# Nanobody edits at the surface of a pentapeptide repeat protein

The target was a pentapeptide repeat-containing protein from Paenibacillaceae, possibly a single domain of it.

Target: MRIHTELTLAEFKELLRSGENHFSNIEVIESGELHDYNLDEVVFEECILTLDFSSSTFRKAKVIDSNIKTCIFANANLSNAEFINNSIEHCIFSHADITGITFVQNSRYSSECTLQDLMELVKE

Starting nanobody (both chains numbered sequentially): QVQLQESGGGLVQAGGSLRLSCAASGSISSFAILGWYRQAPGKQRELLASIARGGRTEYADSVKDRFTISRDNAKNTVYLQINSLKPEDTAVYYCNSEKLGRRDNSINYWGQGTQVTVSS

Here is the predicted structure of the unmutated complex.
Amino acid sequence: MRIHTELTLAEFKELLRSGENHFSNIEVIESGELHDYNLDEVVFEECILTLDFSSSTFRKAKVIDSNIKTCIFANANLSNAEFINNSIEHCIFSHADITGITFVQNSRYSSECTLQDLMELVKE
Amino acid sequence: QVQLQESGGGLVQAGGSLRLSCAASGSISSFAILGWYRQAPGKQRELLASIARGGRTEYADSVKDRFTISRDNAKNTVYLQINSLKPEDTAVYYCNSEKLGRRDNSINYWGQGTQVTVSS
Repeated sequence: MRIHTELTLAEFKELLRSGENHFSNIEVIESGELHDYNLDEVVFEECILTLDFSSSTFRKAKVIDSNIKTCIFANANLSNAEFINNSIEHCIFSHADITGITFVQNSRYSSECTLQDLMELVKE
Repeated sequence: QVQLQESGGGLVQAGGSLRLSCAASGSISSFAILGWYRQAPGKQRELLASIARGGRTEYADSVKDRFTISRDNAKNTVYLQINSLKPEDTAVYYCNSEKLGRRDNSINYWGQGTQVTVSS
């Protein structure tokens, strides 16, 4: 049985600083900035996030079954990351590095957002 | 349970302006997304503008540069300034707030709507 965990932004940042990189069934209940963070190989599974990850790295990260509406990945390194079965309305991907990304079954405005759609979003 | 109440609609001549307000019964800072929609007779409801909890705004292309969404967290109110109105802007305007759930399972709260009628 999974336990839903609500975190403040400060609590979430502290877990990252302590080395935690697997987050399952958490909600960060605030918006806020995590600019220039190293989130390489992080796992978000069944999470709710509304965070600004501009210029952060997510190399080989996994974002799965999550609601990440309004998250910002502007100028982020998403190379070889996996974004699978997420809700991504209002996300920003401008100028992100999506080399080798797995991007499947993501929903944007009640439709699938394909990798081809993502390739256009990174140009914005 | 959050209640939303729109106001500020009415009859206006083409080229005119209105400021719509949406008062919430609770704190609007707890919602991830606040938005304004409209629905004309016989048409689908369409998103016009949204403002994220972090402050970023987005606009539909059809209203870009004429409409401005804003909010006042202290008054728990969301605004839509609608300028340079055209007859095709005639519709019922709705306020929406969204609390995110997991995997697209979000809760949306809707106001009752306010009529905007633009005469030529």

Every structure and binding outcome described here was predicted by computation, and none was measured.

## CDR2 and the surface around target His90

The first step combined I33L, R56N and E58N, and predicted affinity was essentially unchanged. Leu33 lost the packing that Ile33 had made against target Lys69. Asn56 gave up the hydrogen bond to the target's Thr70 backbone but bonded to His90, while Asn58 kept only the hydrogen bond to target Tyr109. The starting design remained the template.

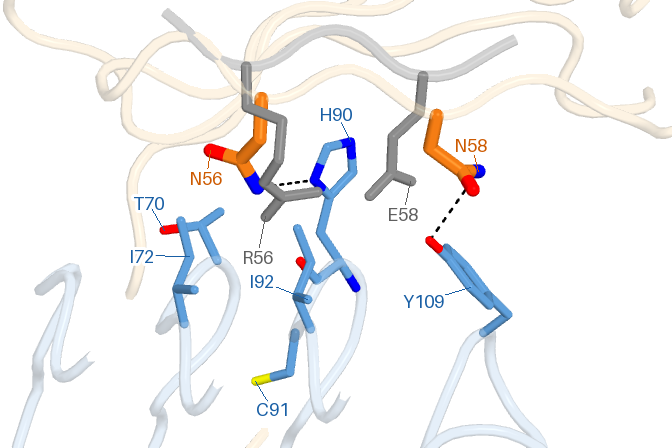
R56N and E58N near target Thr70, His90 and Tyr109, with old side chains in gray, new ones in orange and target residues in blue. Each close-up shows one of several predicted models, with close polar atoms joined by dashes; the text goes by what most predictions agree on, which may be fewer bonds.

Next came G54M, R56Y and R102L, which were favored by the calculation and formed the new template. Gly54 had only grazed target Ser31, whereas Met54 lay against Ser31, Leu51, Asp52 and Ile72. Tyr56 traded backbone hydrogen bonds for packing on target Ile72, His90 and Ile92. Leu102 lost the hydrogen bond to target Asn25 but still rested on Glu46 and Ile48. Greater nonpolar burial probably helped, although no single edit could be credited.

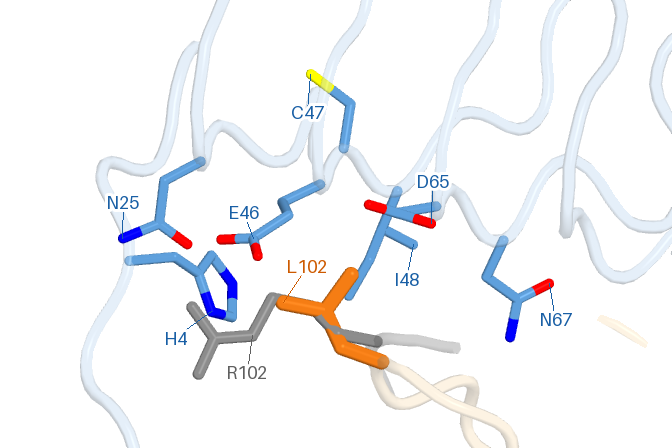
R102L beside target Asn25, Glu46 and Ile48.

With A52F, predicted affinity decreased sharply. Ala52 had touched target Thr70, and the ring also reached His90. However, binder Ile33 lost target Lys69, and the hydrogen bonds from binder Ser50 to His90 and Glu58 to Tyr109 disappeared, though Glu58 gained one to His90. The ring seemed to disturb its neighbors in this template, and it was not retained.

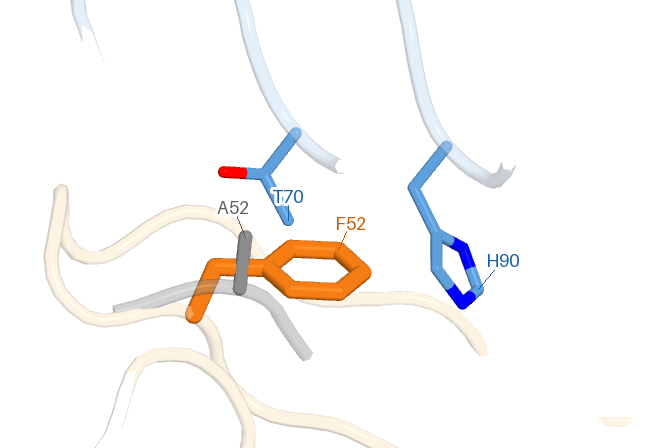
A52F beside target Thr70 and His90.

## Target Lys69 and the patch around Leu51

S106D, in CDR3, was computed to be favorable and was carried forward. Ser106 had made only marginal contact with target Asn67. Asp106 hydrogen-bonded to it and formed a salt bridge with target Lys69, which already paired with binder Glu98. A carboxylate able to serve both amide and amine plausibly explained the gain.

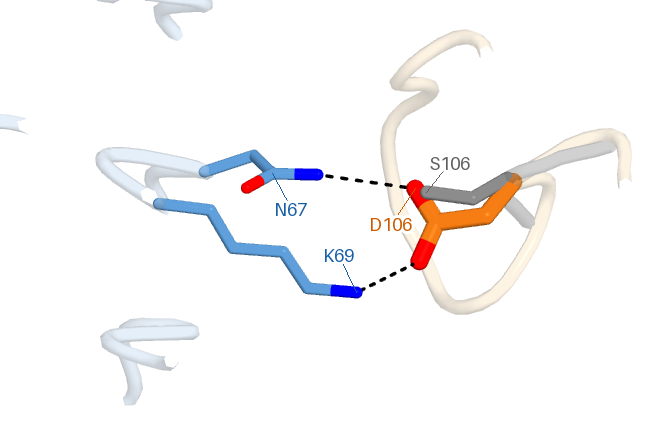
S106D beside target Asn67 and Lys69.

The following step, M54D, was strongly disfavored by the calculation. The methionine's packing shrank to a glancing contact with target Ile72, and binder Tyr56 lost Ile72 as well. A short, charged side chain was presumably a poor match for a greasy patch bordered by the target's acidic Asp52. The template kept Met54.

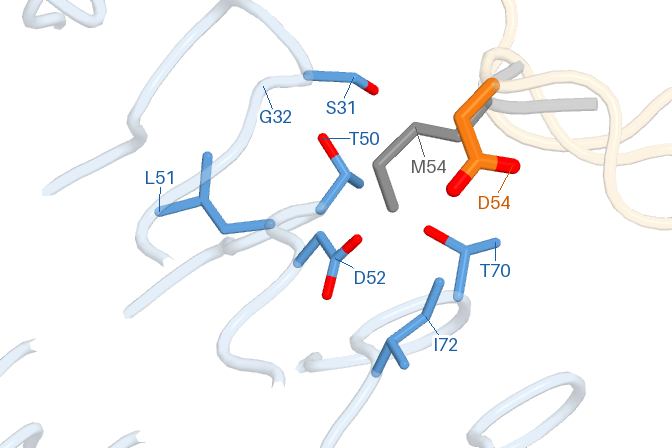
M54D near target Leu51, Asp52 and Ile72.

Combining A52F, M54D and G101R also produced a large decrease in predicted affinity. Phe52 again reached target His90, and Asp54 again made little contact. Arg101 merely preserved the glycine's backbone hydrogen bond to target Asn67. The first two edits had each been costly alone, so the arginine's effect could not be judged.

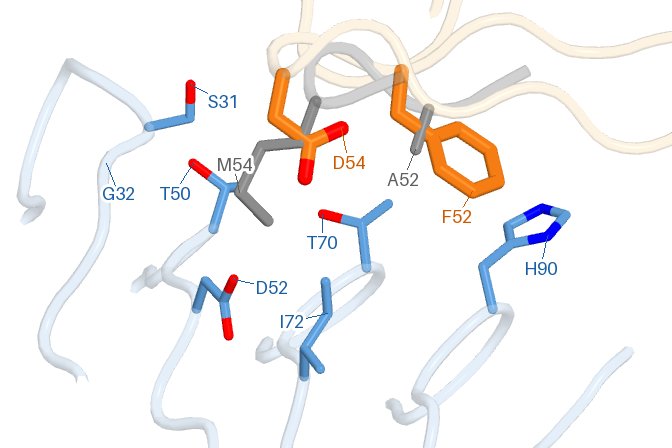
M54D and A52F near target Asp52, Thr70, Ile72 and His90.

## CDR3 and its neighboring loops

E58V, L100F and D106Q were together computed to be highly unfavorable. No reliable binding geometry emerged, so only the template's contacts could be examined. There, Glu58 had engaged target His90 and Tyr109, Leu100 had nestled against Ile48, Asn67 and Lys69, and Asp106 had paired with Lys69. Lost polar contacts or the bulkier ring could have been responsible.

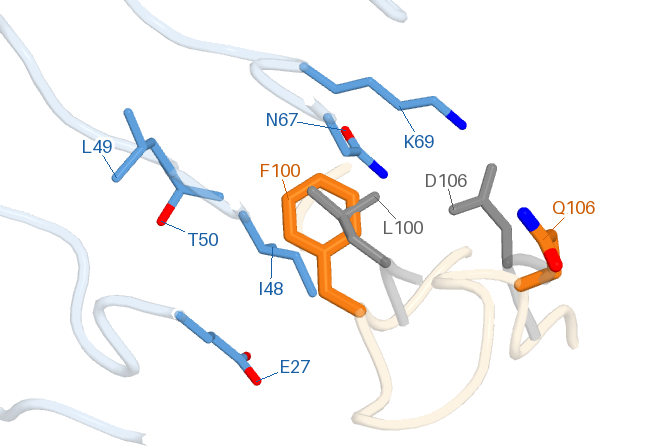
L100F and D106Q with target Ile48, Asn67 and Lys69.

Predicted affinity decreased steeply with I33P, T57D and L100V, and the nanobody could not be placed with confidence. In the template, Ile33 had packed on target Lys69, Thr70 and His90, while Thr57 had only brushed His90. Proline may have distorted CDR1, and valine may have been too short to replace Leu100.

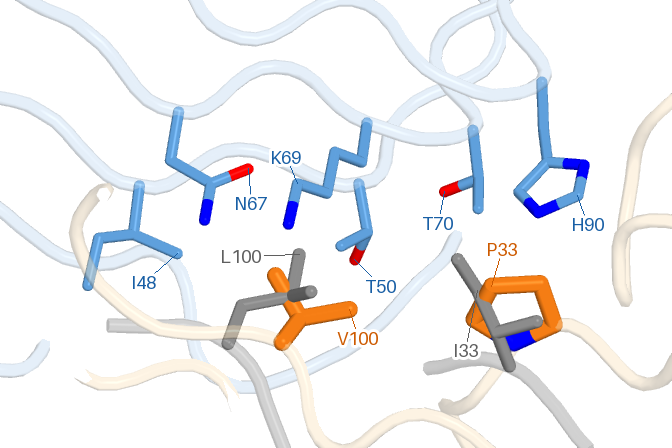
L100V and I33P with target Ile48, Lys69, Thr70 and His90.

The calculation disfavored R53W, Y56N and L102Y. Trp53 replaced the arginine's hydrogen bonds to target Ser31 and Thr50 with broad packing and a bond to Thr70, while binder Met54 lost Ser31, Leu51 and Asp52. Asn56 left target Ile72 and bonded to the His90 backbone, and Tyr102 reached the target's Glu27 backbone. The new contacts did not pay off, perhaps because tryptophan displaced the methionine.

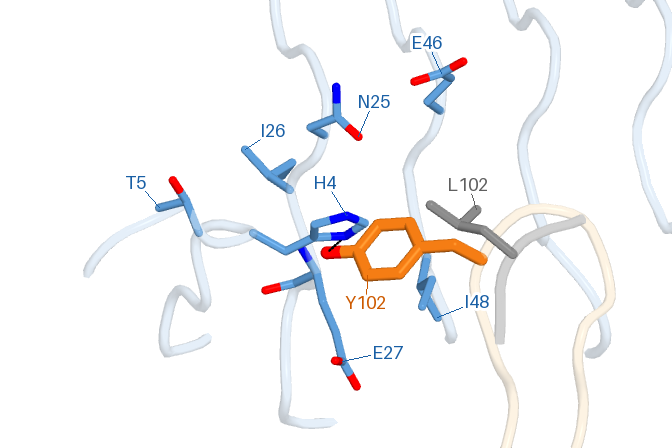
L102Y near target Asn25, Glu27, Glu46 and Ile48.

A step comprising M54F, E98R and L100A was computed to be very unfavorable and yielded no dependable complex. It stiffened the side chain at 54, reversed the charge that had paired with target Lys69, and removed most of the leucine that had covered target Ile48. Any of these might have mattered, and the template stood.

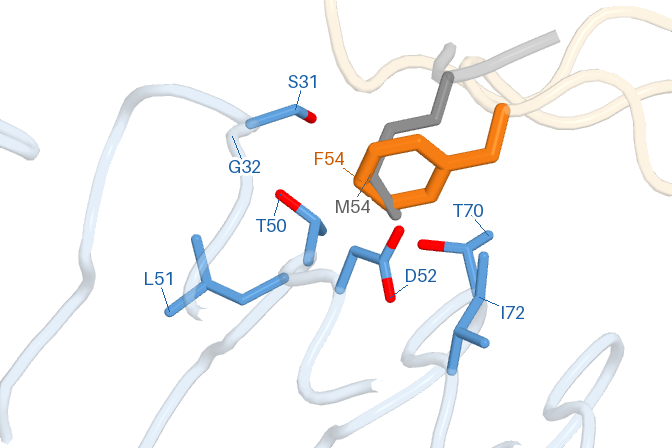
M54F with target Leu51, Asp52 and Ile72.

## Contacts along the target's loops

With L34Q, A52F and Y56R, predicted affinity increased, and all three entered the template. Binder position 34 made no persistent target contact before or after. Phe52 packed on target Thr70 and His90, while Arg56 restored hydrogen bonds to their backbones and kept the packing on Ile72 and Ile92. Since A52F had been costly beside Tyr56, the ring may have needed a more flexible neighbor, though an indirect effect of Gln34 could not be excluded.

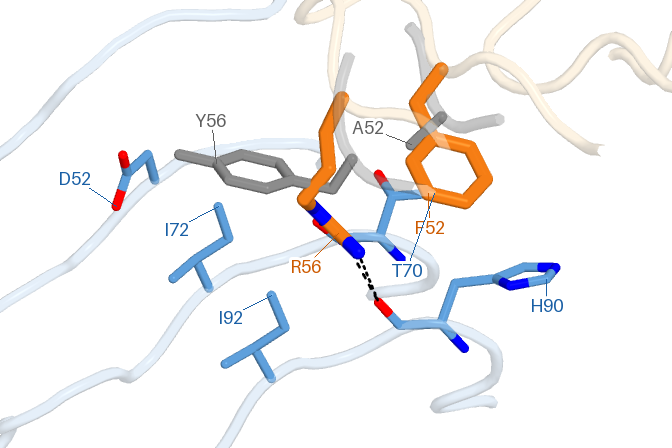
Y56R and A52F beside target Thr70, Ile72, His90 and Ile92.

D106F was disfavored by the calculation. The hydrogen bond to target Asn67 and the salt bridge to Lys69 vanished, and the ring found no stable contact. This supported a polar, acidic role for position 106, and Asp106 stayed.

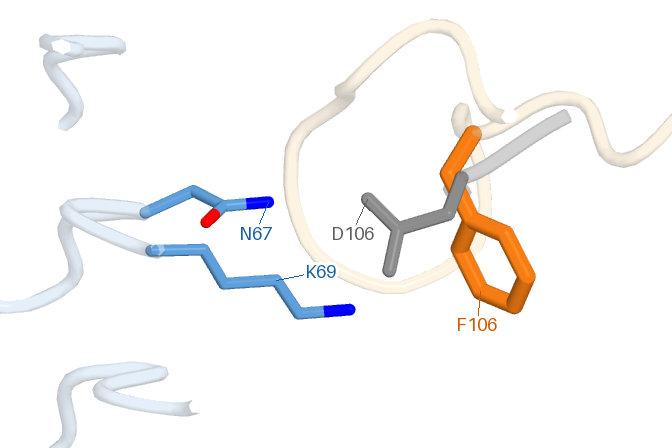
D106F beside target Asn67 and Lys69.

For R53K, G101P and L102F, predicted affinity decreased greatly. Lys53 bonded to the target's Ile29 backbone instead of Ser31 and Thr50. Pro101, which has no amide hydrogen, lost the backbone bond to target Asn67. Phe102 added packing on target His4, apparently too little to compensate.

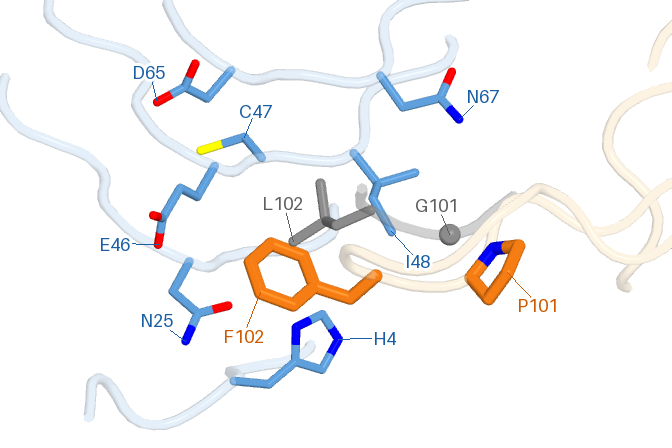
L102F and G101P near target His4, Ile48 and Asn67.

S50T, R56A and L102M were likewise strongly disfavored by the calculation. Thr50 lost the serine's faint contact with target His90, and Ala56 retained none of the arginine's interactions. Met102 kept the leucine's packing and added target Cys47. Truncating Arg56 was the likeliest cause, although it was not tested alone.

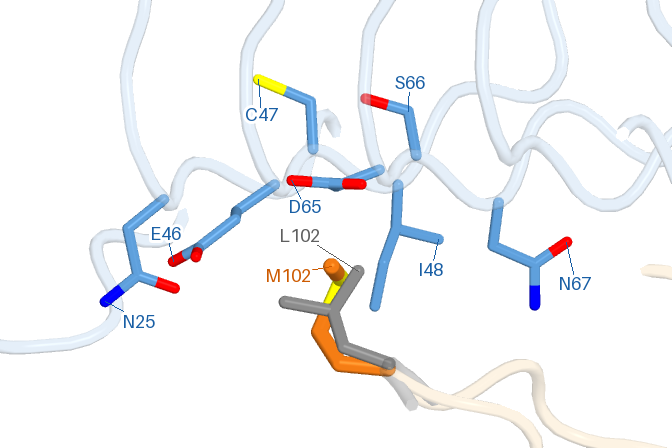
L102M beside target Glu46, Cys47 and Ile48.

The combination of R53E, E58A and E98R was computed to be markedly unfavorable. Glu53 kept target Ser31 but lost Glu30 and Thr50, and Ala58 no longer reached His90. Arg98 found a salt bridge with target Glu89 but placed a positive charge beside Lys69, which probably repelled it. The template was unchanged.

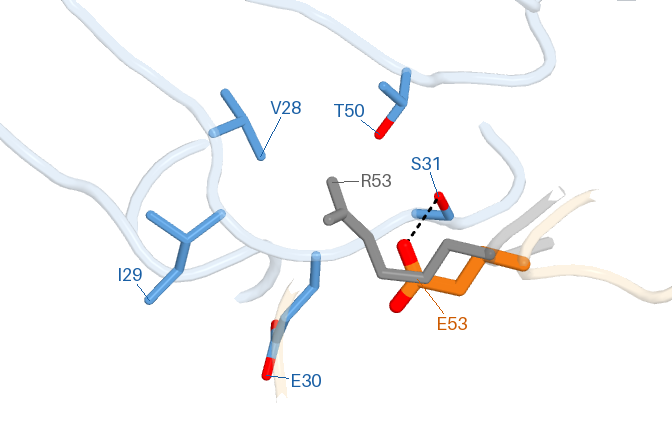
R53E near target Glu30, Ser31 and Thr50.

## The interface as a whole

The best design carried L34Q, A52F, G54M, R102L and S106D, with position 56 back at arginine. Its interface was confidently modelled, and its predicted affinity was far above that of the start.

Final nanobody: QVQLQESGGGLVQAGGSLRLSCAASGSISSFAIQGWYRQAPGKQRELLASIFRMGRTEYADSVKDRFTISRDNAKNTVYLQINSLKPEDTAVYYCNSEKLGLRDNDINYWGQGTQVTVSS

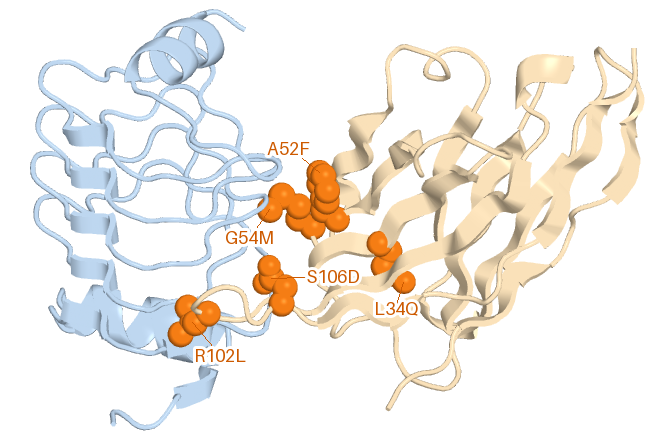
The final complex, with the target in pale blue, the binder in pale orange and side chains that differ from the start as orange spheres.

Single edits gave the clearest evidence: the predictions favored aspartate at binder position 106, facing target Asn67 and Lys69, and nonpolar methionine at 54, against Leu51 and Ile72. Combined edits suggested keeping an acid at 98 for Lys69, Ile33 against Lys69 and Thr70, leucines at 100 and 102 around Ile48, and a backbone at 101 able to bond to Asn67. In CDR2, they favored Arg53 for target Ser31 and Thr50, Arg56 for the Thr70 and His90 backbones, and Glu58 for His90. Phe52 was favored only alongside Arg56 and Gln34.

The predictions argued against aspartate at 54 and phenylalanine at 106. Less directly, they also argued against a positive charge at 98, proline at 33 or 101, alanine at 56, and resizing Leu100.